Designing a minibinder against a Zooshikella ganghwensis ankyrin repeat protein

The target is an ankyrin repeat domain-containing protein from Zooshikella ganghwensis.

Target sequence: MRVFSIFLLCLLYGCNFCDNEDRRIIKAARNGDLQTIKEYLDNEGDPNIVCYDPKAGRLGMDHDLRYTAANSGNLQLVTALVETGKYSKKDLDSMLYTTLYNGHTSISKYLLSQNPEYTFNPKTTHKFFSGSMYLEDAKFTQHMALLDDLGADYTTYLYFLTI

Starting binder: PSVREQARILVKAALRKAAENAGSPSEKTRKLAKESAKRAKKLAKTVKNGNEAEVQEALWKLMRILMSFQ

The predicted pose of the binder on its target:
């Protein structure tokens, strides 16, 4: 798909192109640059950056500040964004999913404290177990303990592993 | 099933998979089979001698190894 064709598709589907500020803030979040993020937020920056960057990678890249922060493993950065009060419960659930999938346990615990009505779906156990298999032993054990506290059911998955 | 019953089930499966894969042409698979047998034996000992938290932790670690067989 040509860059011009991607531009037309974005216009038809209502997506935003990333500007230089969006790229700067996404890069800061990816790198854990808490000072840049705090200054951006102090200047009334939007913590809900969602934009398309046609120059990133082969076919362009979608950027999402919320997802980037959740994936970063940086608790202080996630805390700064969540404390703006501009994330919905649905946004917090999406961030929690990302942190559970990647084994960012301290961030997961923080996000749970911010959304006490969260209901864990036991049928998702394999997604979070499979995604965490490369964690070092102590982090893996902490992650599995959190999943167990949330009500994860390993029984069906355990029998699958015995085949 | 209790944690200890789950552990006994997984020990049997892990020892079987280790035996089936001990002669694999893949060095990665042979190493995984060896580690699986080692962890299965450790879990079996922990079922007899350990508390429930110790059994649970050893169970999770063996499950992770068995996932690696794909």
């Amino acid at each position: 798909m040509r860059v011009f064709s991607i531009f037309l598709l974005c216009l038809l589907y209502g997506c935003n192109f990333c500007d230089n500020e969006d790229r700067r803030i996404i890069k800061a979040a990816r790198n854990g640059d808490l000072q840049t993020i705090k200054e951006y937020l102090d200047n009334e920056g939007d913590p809900n950056i969602v934009c398309y960057d046609p120059k990133a990678g082969r076919l362009g890249m979608d950027h999402d500040l919320r997802y980037t922060a959740a994936n970063s493993g940086n608790l202080q950065l996630v805390t700064a964004l969540v404390e703006t009060g501009k994330y919905s419960k649905k946004d917090l659930d999406s961030m929690l999913y990302t942190t559970l999938y990647n084994g960012h346990t301290s961030i997961s615990k923080y996000l749970l404290s911010q959304n006490p009505e969260y209901t864990f779906n036991p049928k998702t156990t394999h997604k979070f177990f499979s995604g965490s298999m490369y964690l070092e032993d102590a982090k893996f054990t902490q992650h599995m303990a959190l999943l167990d506290d949330l009500g994860a059911d390993y029984t069906t998955y355990l029998y699958f592993l015995t085949i | 099933p209790s944690v200890r019953e789950q552990a006994r089930i997984l020990v049997k499966a892990a020892l079987r998979k280790a035996a089936e894969n001990a002669g694999s042409p893949s060095e990665k698979t042979r190493k995984l089979a060896k580690e699986s047998a080692k962890r299965a034996k450790k879990l079996a000992k922990t079922v007899k001698n350990g508390n429930e938290a110790e059994v649970q932790e050893a169970l999770w670690k063996l499950m992770r190894i068995l996932m690696s067989f794909q």

Every structure and every effect on binding described here is a computer model's prediction, not a measurement.

Trial 1. What do K17Y in the binder's helix 1 and M67E in helix 3 do to the starting design? Prediction: the variant is less likely to bind, and the model cannot place it reliably. In the starting design, K17 hydrogen-bonds to the target's backbone at L161 and I163, while M67 nestles among target residues F129, S130, M133, Y157 and L161. A charged glutamate probably suits that largely oily patch poorly, though the tyrosine may share the blame. Neither substitution is kept.

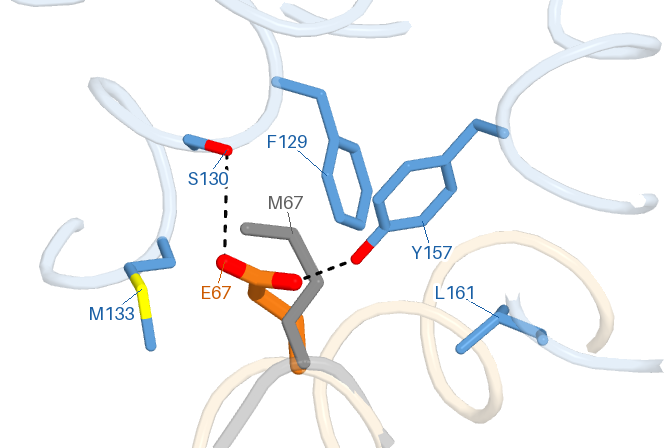
M67E beside target residues F129, S130, M133, Y157 and L161, with the old side chain gray, the new one orange and the target's residues blue. In every panel, a dashed line is a polar contact in that particular model; only those that persist from model to model count as bonds in the text.

Trial 2. How does the starting design take L59F and R64E, both in helix 3? Prediction: binding becomes far less likely, with no dependable placement on the target. L59 only grazes the target's L158. R64 does much more, lying against target residues M133 and F140, hydrogen-bonding to the backbone of L135 and forming a salt bridge with D137. Glutamate would set like charges face to face, a plausible cause of the drop. The starting design remains the running best.

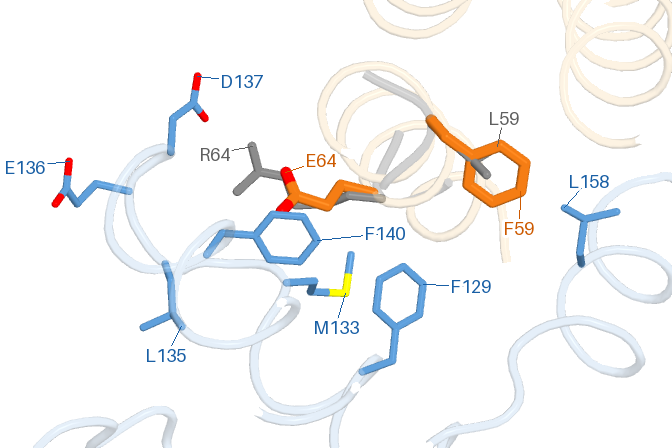
R64E and L59F, with the variant laid onto the earlier design's pose, near target residues M133, L135, D137, F140 and L158.

Trial 3. What comes of E35K in helix 2 with E57V in helix 3? Prediction: this design is more likely to bind. Position 35 has no lasting contact either way. Valine rests on the target's T141, as glutamate did, and the binder's L66 gains contact with the target's L161. Valine may suit threonine's methyl group, and removing negative charge may help near the target's aspartates, but the two effects cannot be separated. Both substitutions enter the running best.

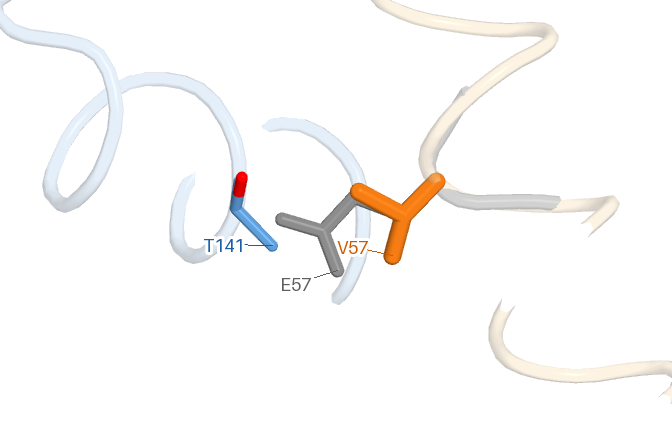
E57V next to the target's T141.

Trial 4. What about Q6H and K17M, both in helix 1? Prediction: the model rates binding less likely than for the running best. Histidine keeps glutamine's contact with the target's L158, and the binder's L10 now meets that residue too. Methionine, however, cannot replace the lysine's hydrogen bond to the backbone of the target's I163, and merely brushes L161. That missing bond may explain the setback. Both substitutions are dropped.

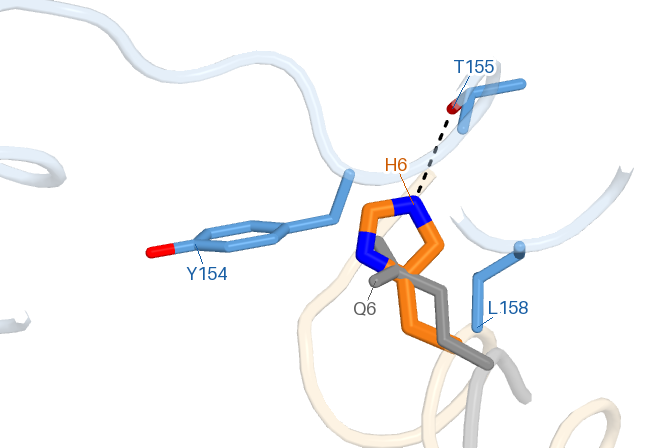
Q6H near target residues Y154, T155 and L158.

Trial 5. How do Q56Y and W60F in helix 3 fare? Prediction: the variant is much less likely to bind, and its position on the target is uncertain. In the running best, W60 spreads across target residues F140, M144, A145, D148 and Y154, and both it and Q56 hydrogen-bond to the target's Y154. Phenylalanine offers a smaller ring with no hydrogen-bond donor, while a bulky tyrosine one turn away might crowd the site. Either could be responsible, and neither is retained.

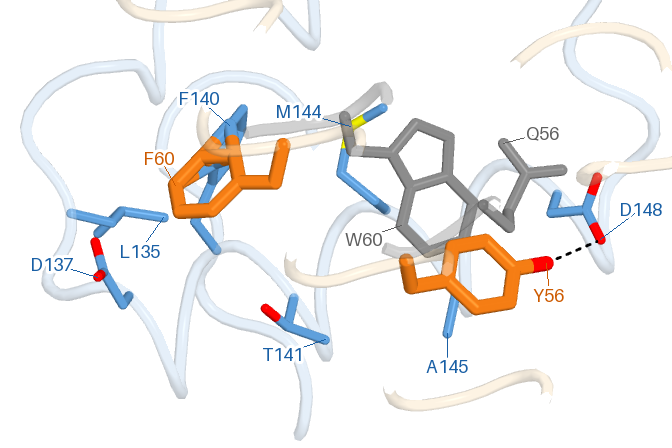
W60F and Q56Y near target residues F140, T141, M144, A145 and D148.

Trial 6. What happens with W60R and K61L, neighbours in helix 3? Prediction: the chance of binding falls. Arginine forms a salt bridge with the target's D148 and touches T141, M144 and A145, but gives up the tryptophan's contacts with F140 and Y154. Leucine settles against the target's D137 and T141, which lysine hardly reached. Elsewhere the binder's Q6 and I9 lose contacts while L10 gains one. The new charge pair seemingly cannot make up for a broad ring, and the running best stands.

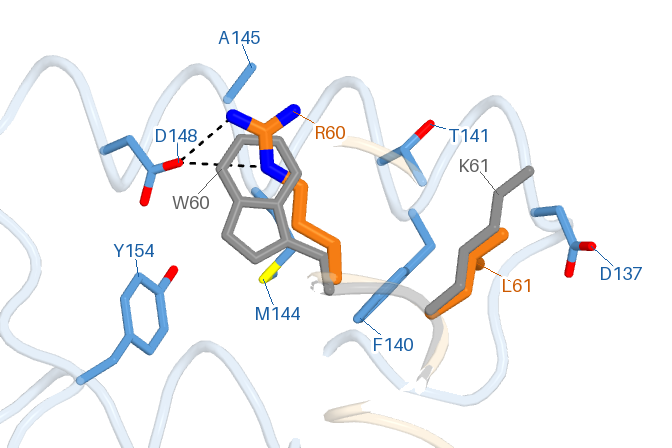
W60R and K61L among target residues D137, F140, T141, M144, A145, D148 and Y154.

Trial 7. What follows from P1F at the binder's N-terminus and L66R in helix 3? Prediction: the pair leaves the design less likely to bind. Proline rests on the target's T155, whereas phenylalanine finds no stable partner. Arginine preserves leucine's contact with the target's L161 and adds a hydrogen bond to its backbone. In helix 1, I9 leaves the target's Y159 as L10 meets L158 and L161. These mixed changes point to no clear cause, and both substitutions are set aside.

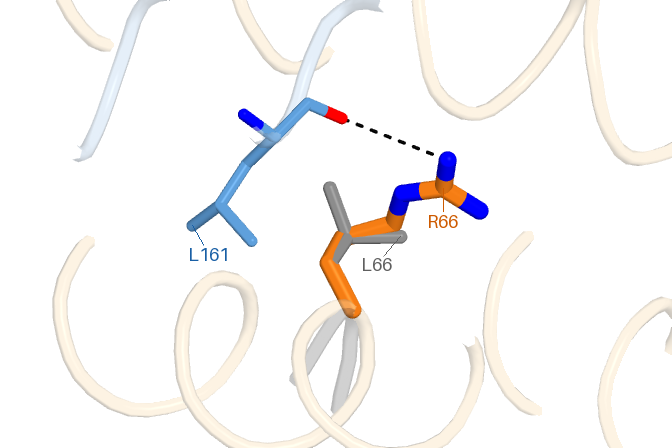
L66R beside the target's L161.

Trial 8. Where do L10F in helix 1 and R64V in helix 3 lead? Prediction: binding is far less likely, and no trustworthy arrangement of the complex emerges. L10 only skims target residues L158, L161 and T162 in the running best. Valine is too short and nonpolar to reproduce R64's bonds to the target's D137 and the backbone of L135. This suggests that losing those bonds is costly even without charge repulsion, although the larger residue at 10 could also interfere. Neither change survives.

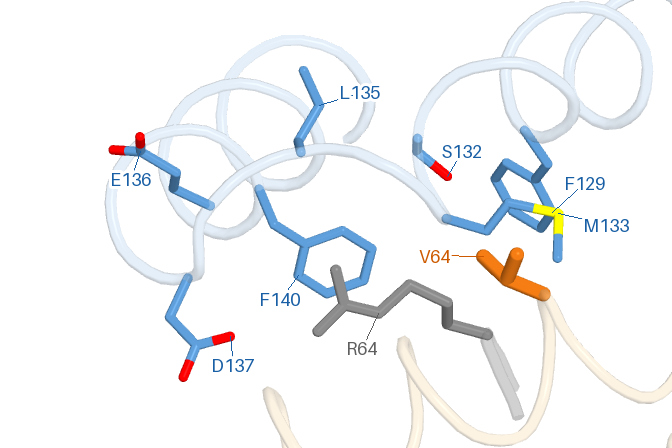
R64V near target residues F129, M133, L135, D137 and F140.

Trial 9. What is the effect of A40V in helix 2 and Q56K in helix 3? Prediction: by the model, binding becomes more likely. Position 40 makes no consistent contact before or after. Position 56 trades glutamine's hydrogen bond to the target's Y154 for a lysine that lies along D148 and forms a salt bridge with it. The binder's L10 also gains the target's L158, while I9 loses Y159. The charge pair is the likeliest explanation, and both substitutions are carried forward.

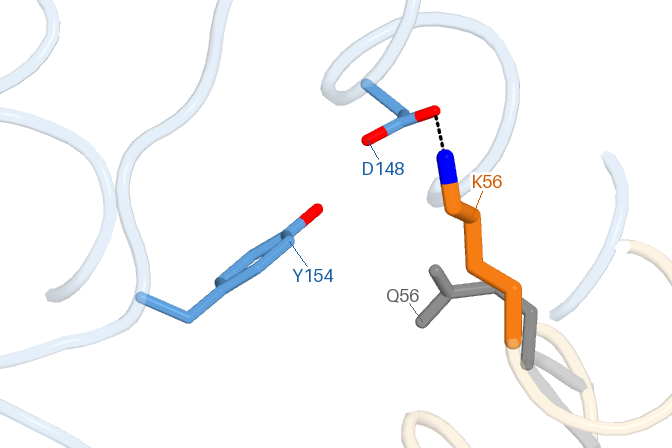
Q56K with target residues D148 and Y154.

Trial 10. What if K56A and V57A shorten adjacent side chains in helix 3? Prediction: the result is less likely to bind than the running best. The salt bridge from position 56 to the target's D148 disappears, and alanine at 57 scarcely reaches the target's T141. The binder's W60 picks up T141, while M67 loses the target's S130. Alanine favors helices but appears too short to do these jobs, so K56 and V57 stay.

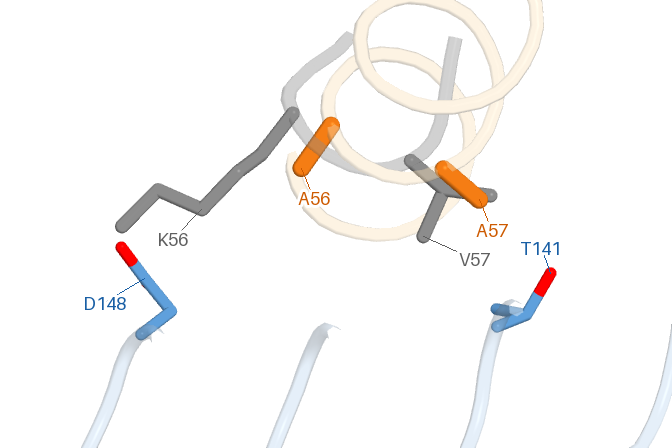
K56A and V57A opposite target residues D148 and T141.

Trial 11. How does the design respond to K61H and S68M in helix 3? Prediction: its likelihood of binding rises. Lysine only brushed the target's F140 and T141, whereas histidine sits against D137 and F140 and hydrogen-bonds to T141. A compact polar ring seems well matched to this mix of aromatic and polar neighbours. Position 68 stays at the fringe of the target's M133. The binder's R39 gains a salt bridge with the target's D137, and M67's contact with S130 is lost. Both substitutions join the running best.

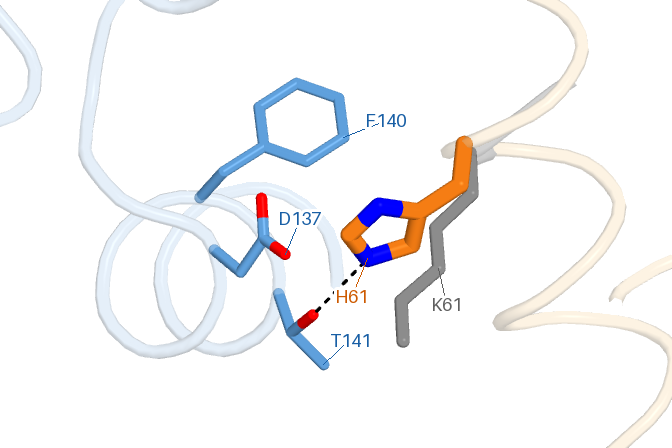
K61H among target residues D137, F140 and T141.

Trial 12. What do two arginines, K17R in helix 1 and H61R in helix 3, bring? Prediction: a design less likely to bind. R17 keeps the hydrogen bond to the backbone of the target's I163. R61 still bonds to the target's T141 but lacks histidine's snug contact with D137 and F140, and the binder's R39 loses its salt bridge to D137. The ring's fit may therefore matter beyond the hydrogen bond. K17 and H61 remain.

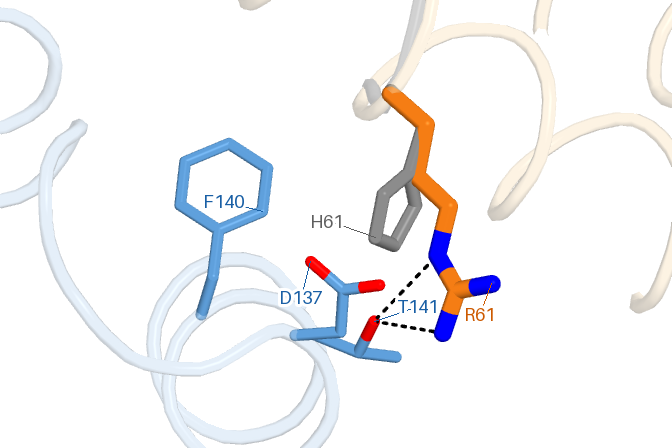
H61R beside target residues D137, F140 and T141.

Trial 13. How do P25K in a binder loop and E54Q in helix 3 compare with the running best? Prediction: the variant is about as likely to bind. Neither position holds a contact with the target before or after, which probably explains why the added positive charge makes so little difference. The substitutions are not adopted.

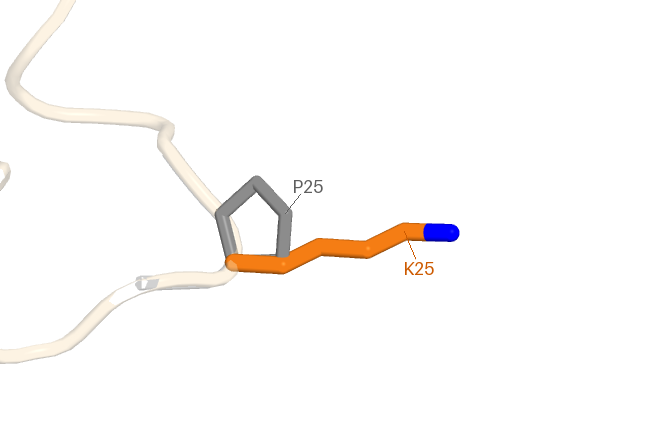
P25K, with no target residue close enough to be drawn.

Trial 14. What results from K56N and R64H in helix 3? Prediction: the model finds binding less likely. Asparagine loses the salt bridge to the target's D148. Histidine retains arginine's contacts with target residues M133 and F140 and its backbone bonds to M133 and L135, but meets D137 with a hydrogen bond in place of a salt bridge. Contacts also shift around the binder's L10, V57, W60 and M63. Losing the charge pairs plausibly accounts for the decline, and the running best is unchanged.

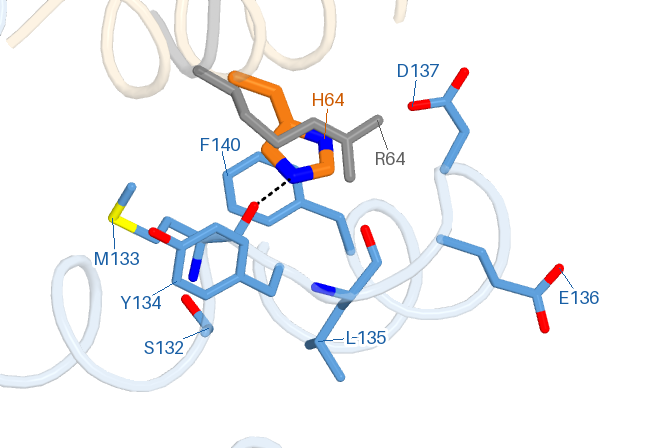
R64H near target residues M133, Y134, L135, D137 and F140.

Trial 15. What about the branched side chains of L59V and R64I in helix 3? Prediction: this variant is far less likely to bind. Position 59 still only grazes the target's L158. Isoleucine fits against target residues F129, M133 and F140 but forms neither the backbone hydrogen bonds nor the salt bridge to D137. The binder's K56 also eases away from the target's D148, while W60 gains Y154. Oily contact alone appears insufficient at position 64, and both substitutions are discarded.

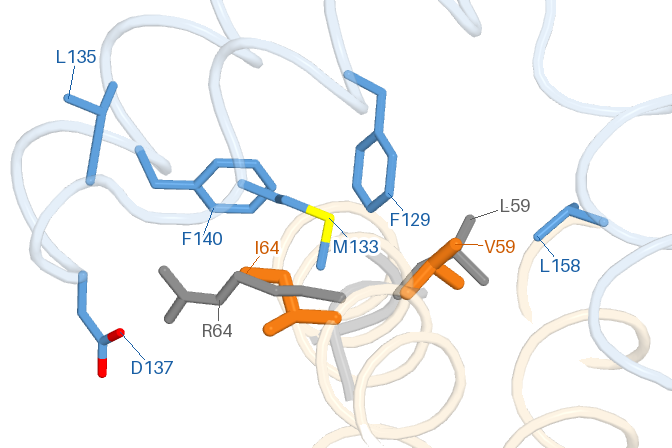
R64I and L59V near target residues F129, M133, L135, D137, F140 and L158.

Trial 16. What do L66I and M67L do near the end of helix 3? Prediction: the likelihood of binding is essentially unchanged. Isoleucine maintains the contact with the target's L161. Leucine at 67 touches target residues F129, M133 and L161, as methionine did, and adds Y157. The binder's I9 replaces A13 against the target's T162. This patch seems to accept similarly sized hydrophobic side chains, and the running best stays as it is.

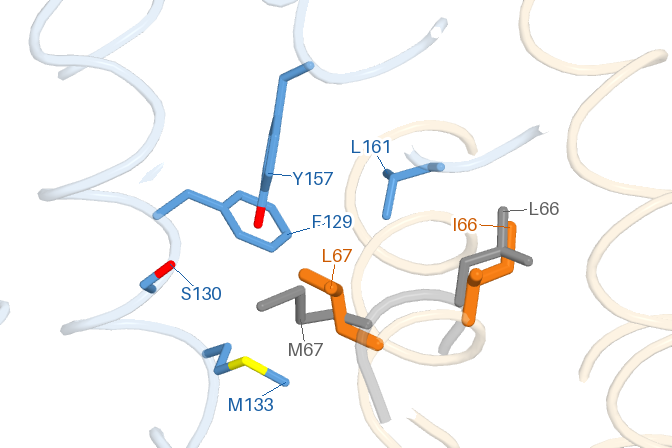
M67L and L66I with target residues F129, S130, M133, Y157 and L161.

The best design overall comes from trial 11 and carries E35K, A40V, Q56K, E57V, K61H and S68M. By the model it is far more likely to bind than the starting design, and its interface is predicted with confidence.

Final binder: PSVREQARILVKAALRKAAENAGSPSEKTRKLAKKSAKRVKKLAKTVKNGNEAEVKVALWHLMRILMMFQ

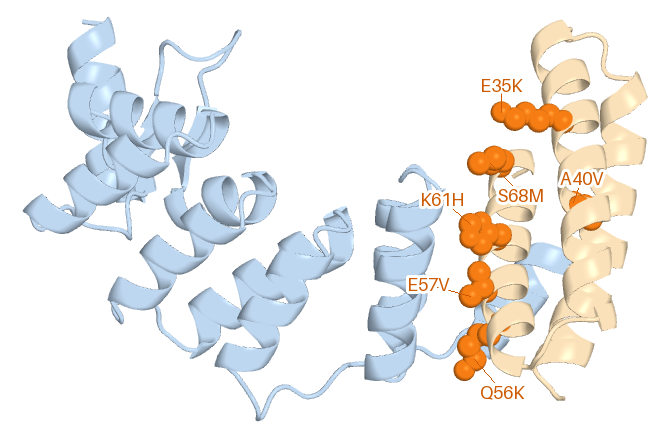
The whole final complex, with the target pale blue, the binder pale orange and the side chains that differ from the start shown as orange spheres.

What does this target want from a binder? Every trial paired two substitutions, so the lessons for single positions are inferences. The predictions favor an interface carried by helix 3, with hydrophobic contact flanked by positive charges. Arginine at binder position 64 pairs with the target's D137 and bonds to the backbone of M133 and L135, while lysine at 56 pairs with the target's D148. Between them, the model prefers tryptophan at 60 across target residues F140, M144, A145 and D148, valine at 57 against T141, and histidine at 61 against D137, F140 and T141.

Hydrophobic side chains at binder positions 63, 66 and 67 cover the patch around the target's F129, M133 and L161, with some freedom at 66 and 67. Helix 1 lends support: Q6, L10 and A13 touch the target's L158 or T162, and R16 and K17 bond to its backbone. From helix 2, R39 also pairs with the target's D137.

The predictions argue most strongly against acidic or purely hydrophobic residues at binder position 64. They also discourage replacing W60, putting glutamate at 67, and giving up the positive charge at 56 or the hydrogen-bond donor at 17.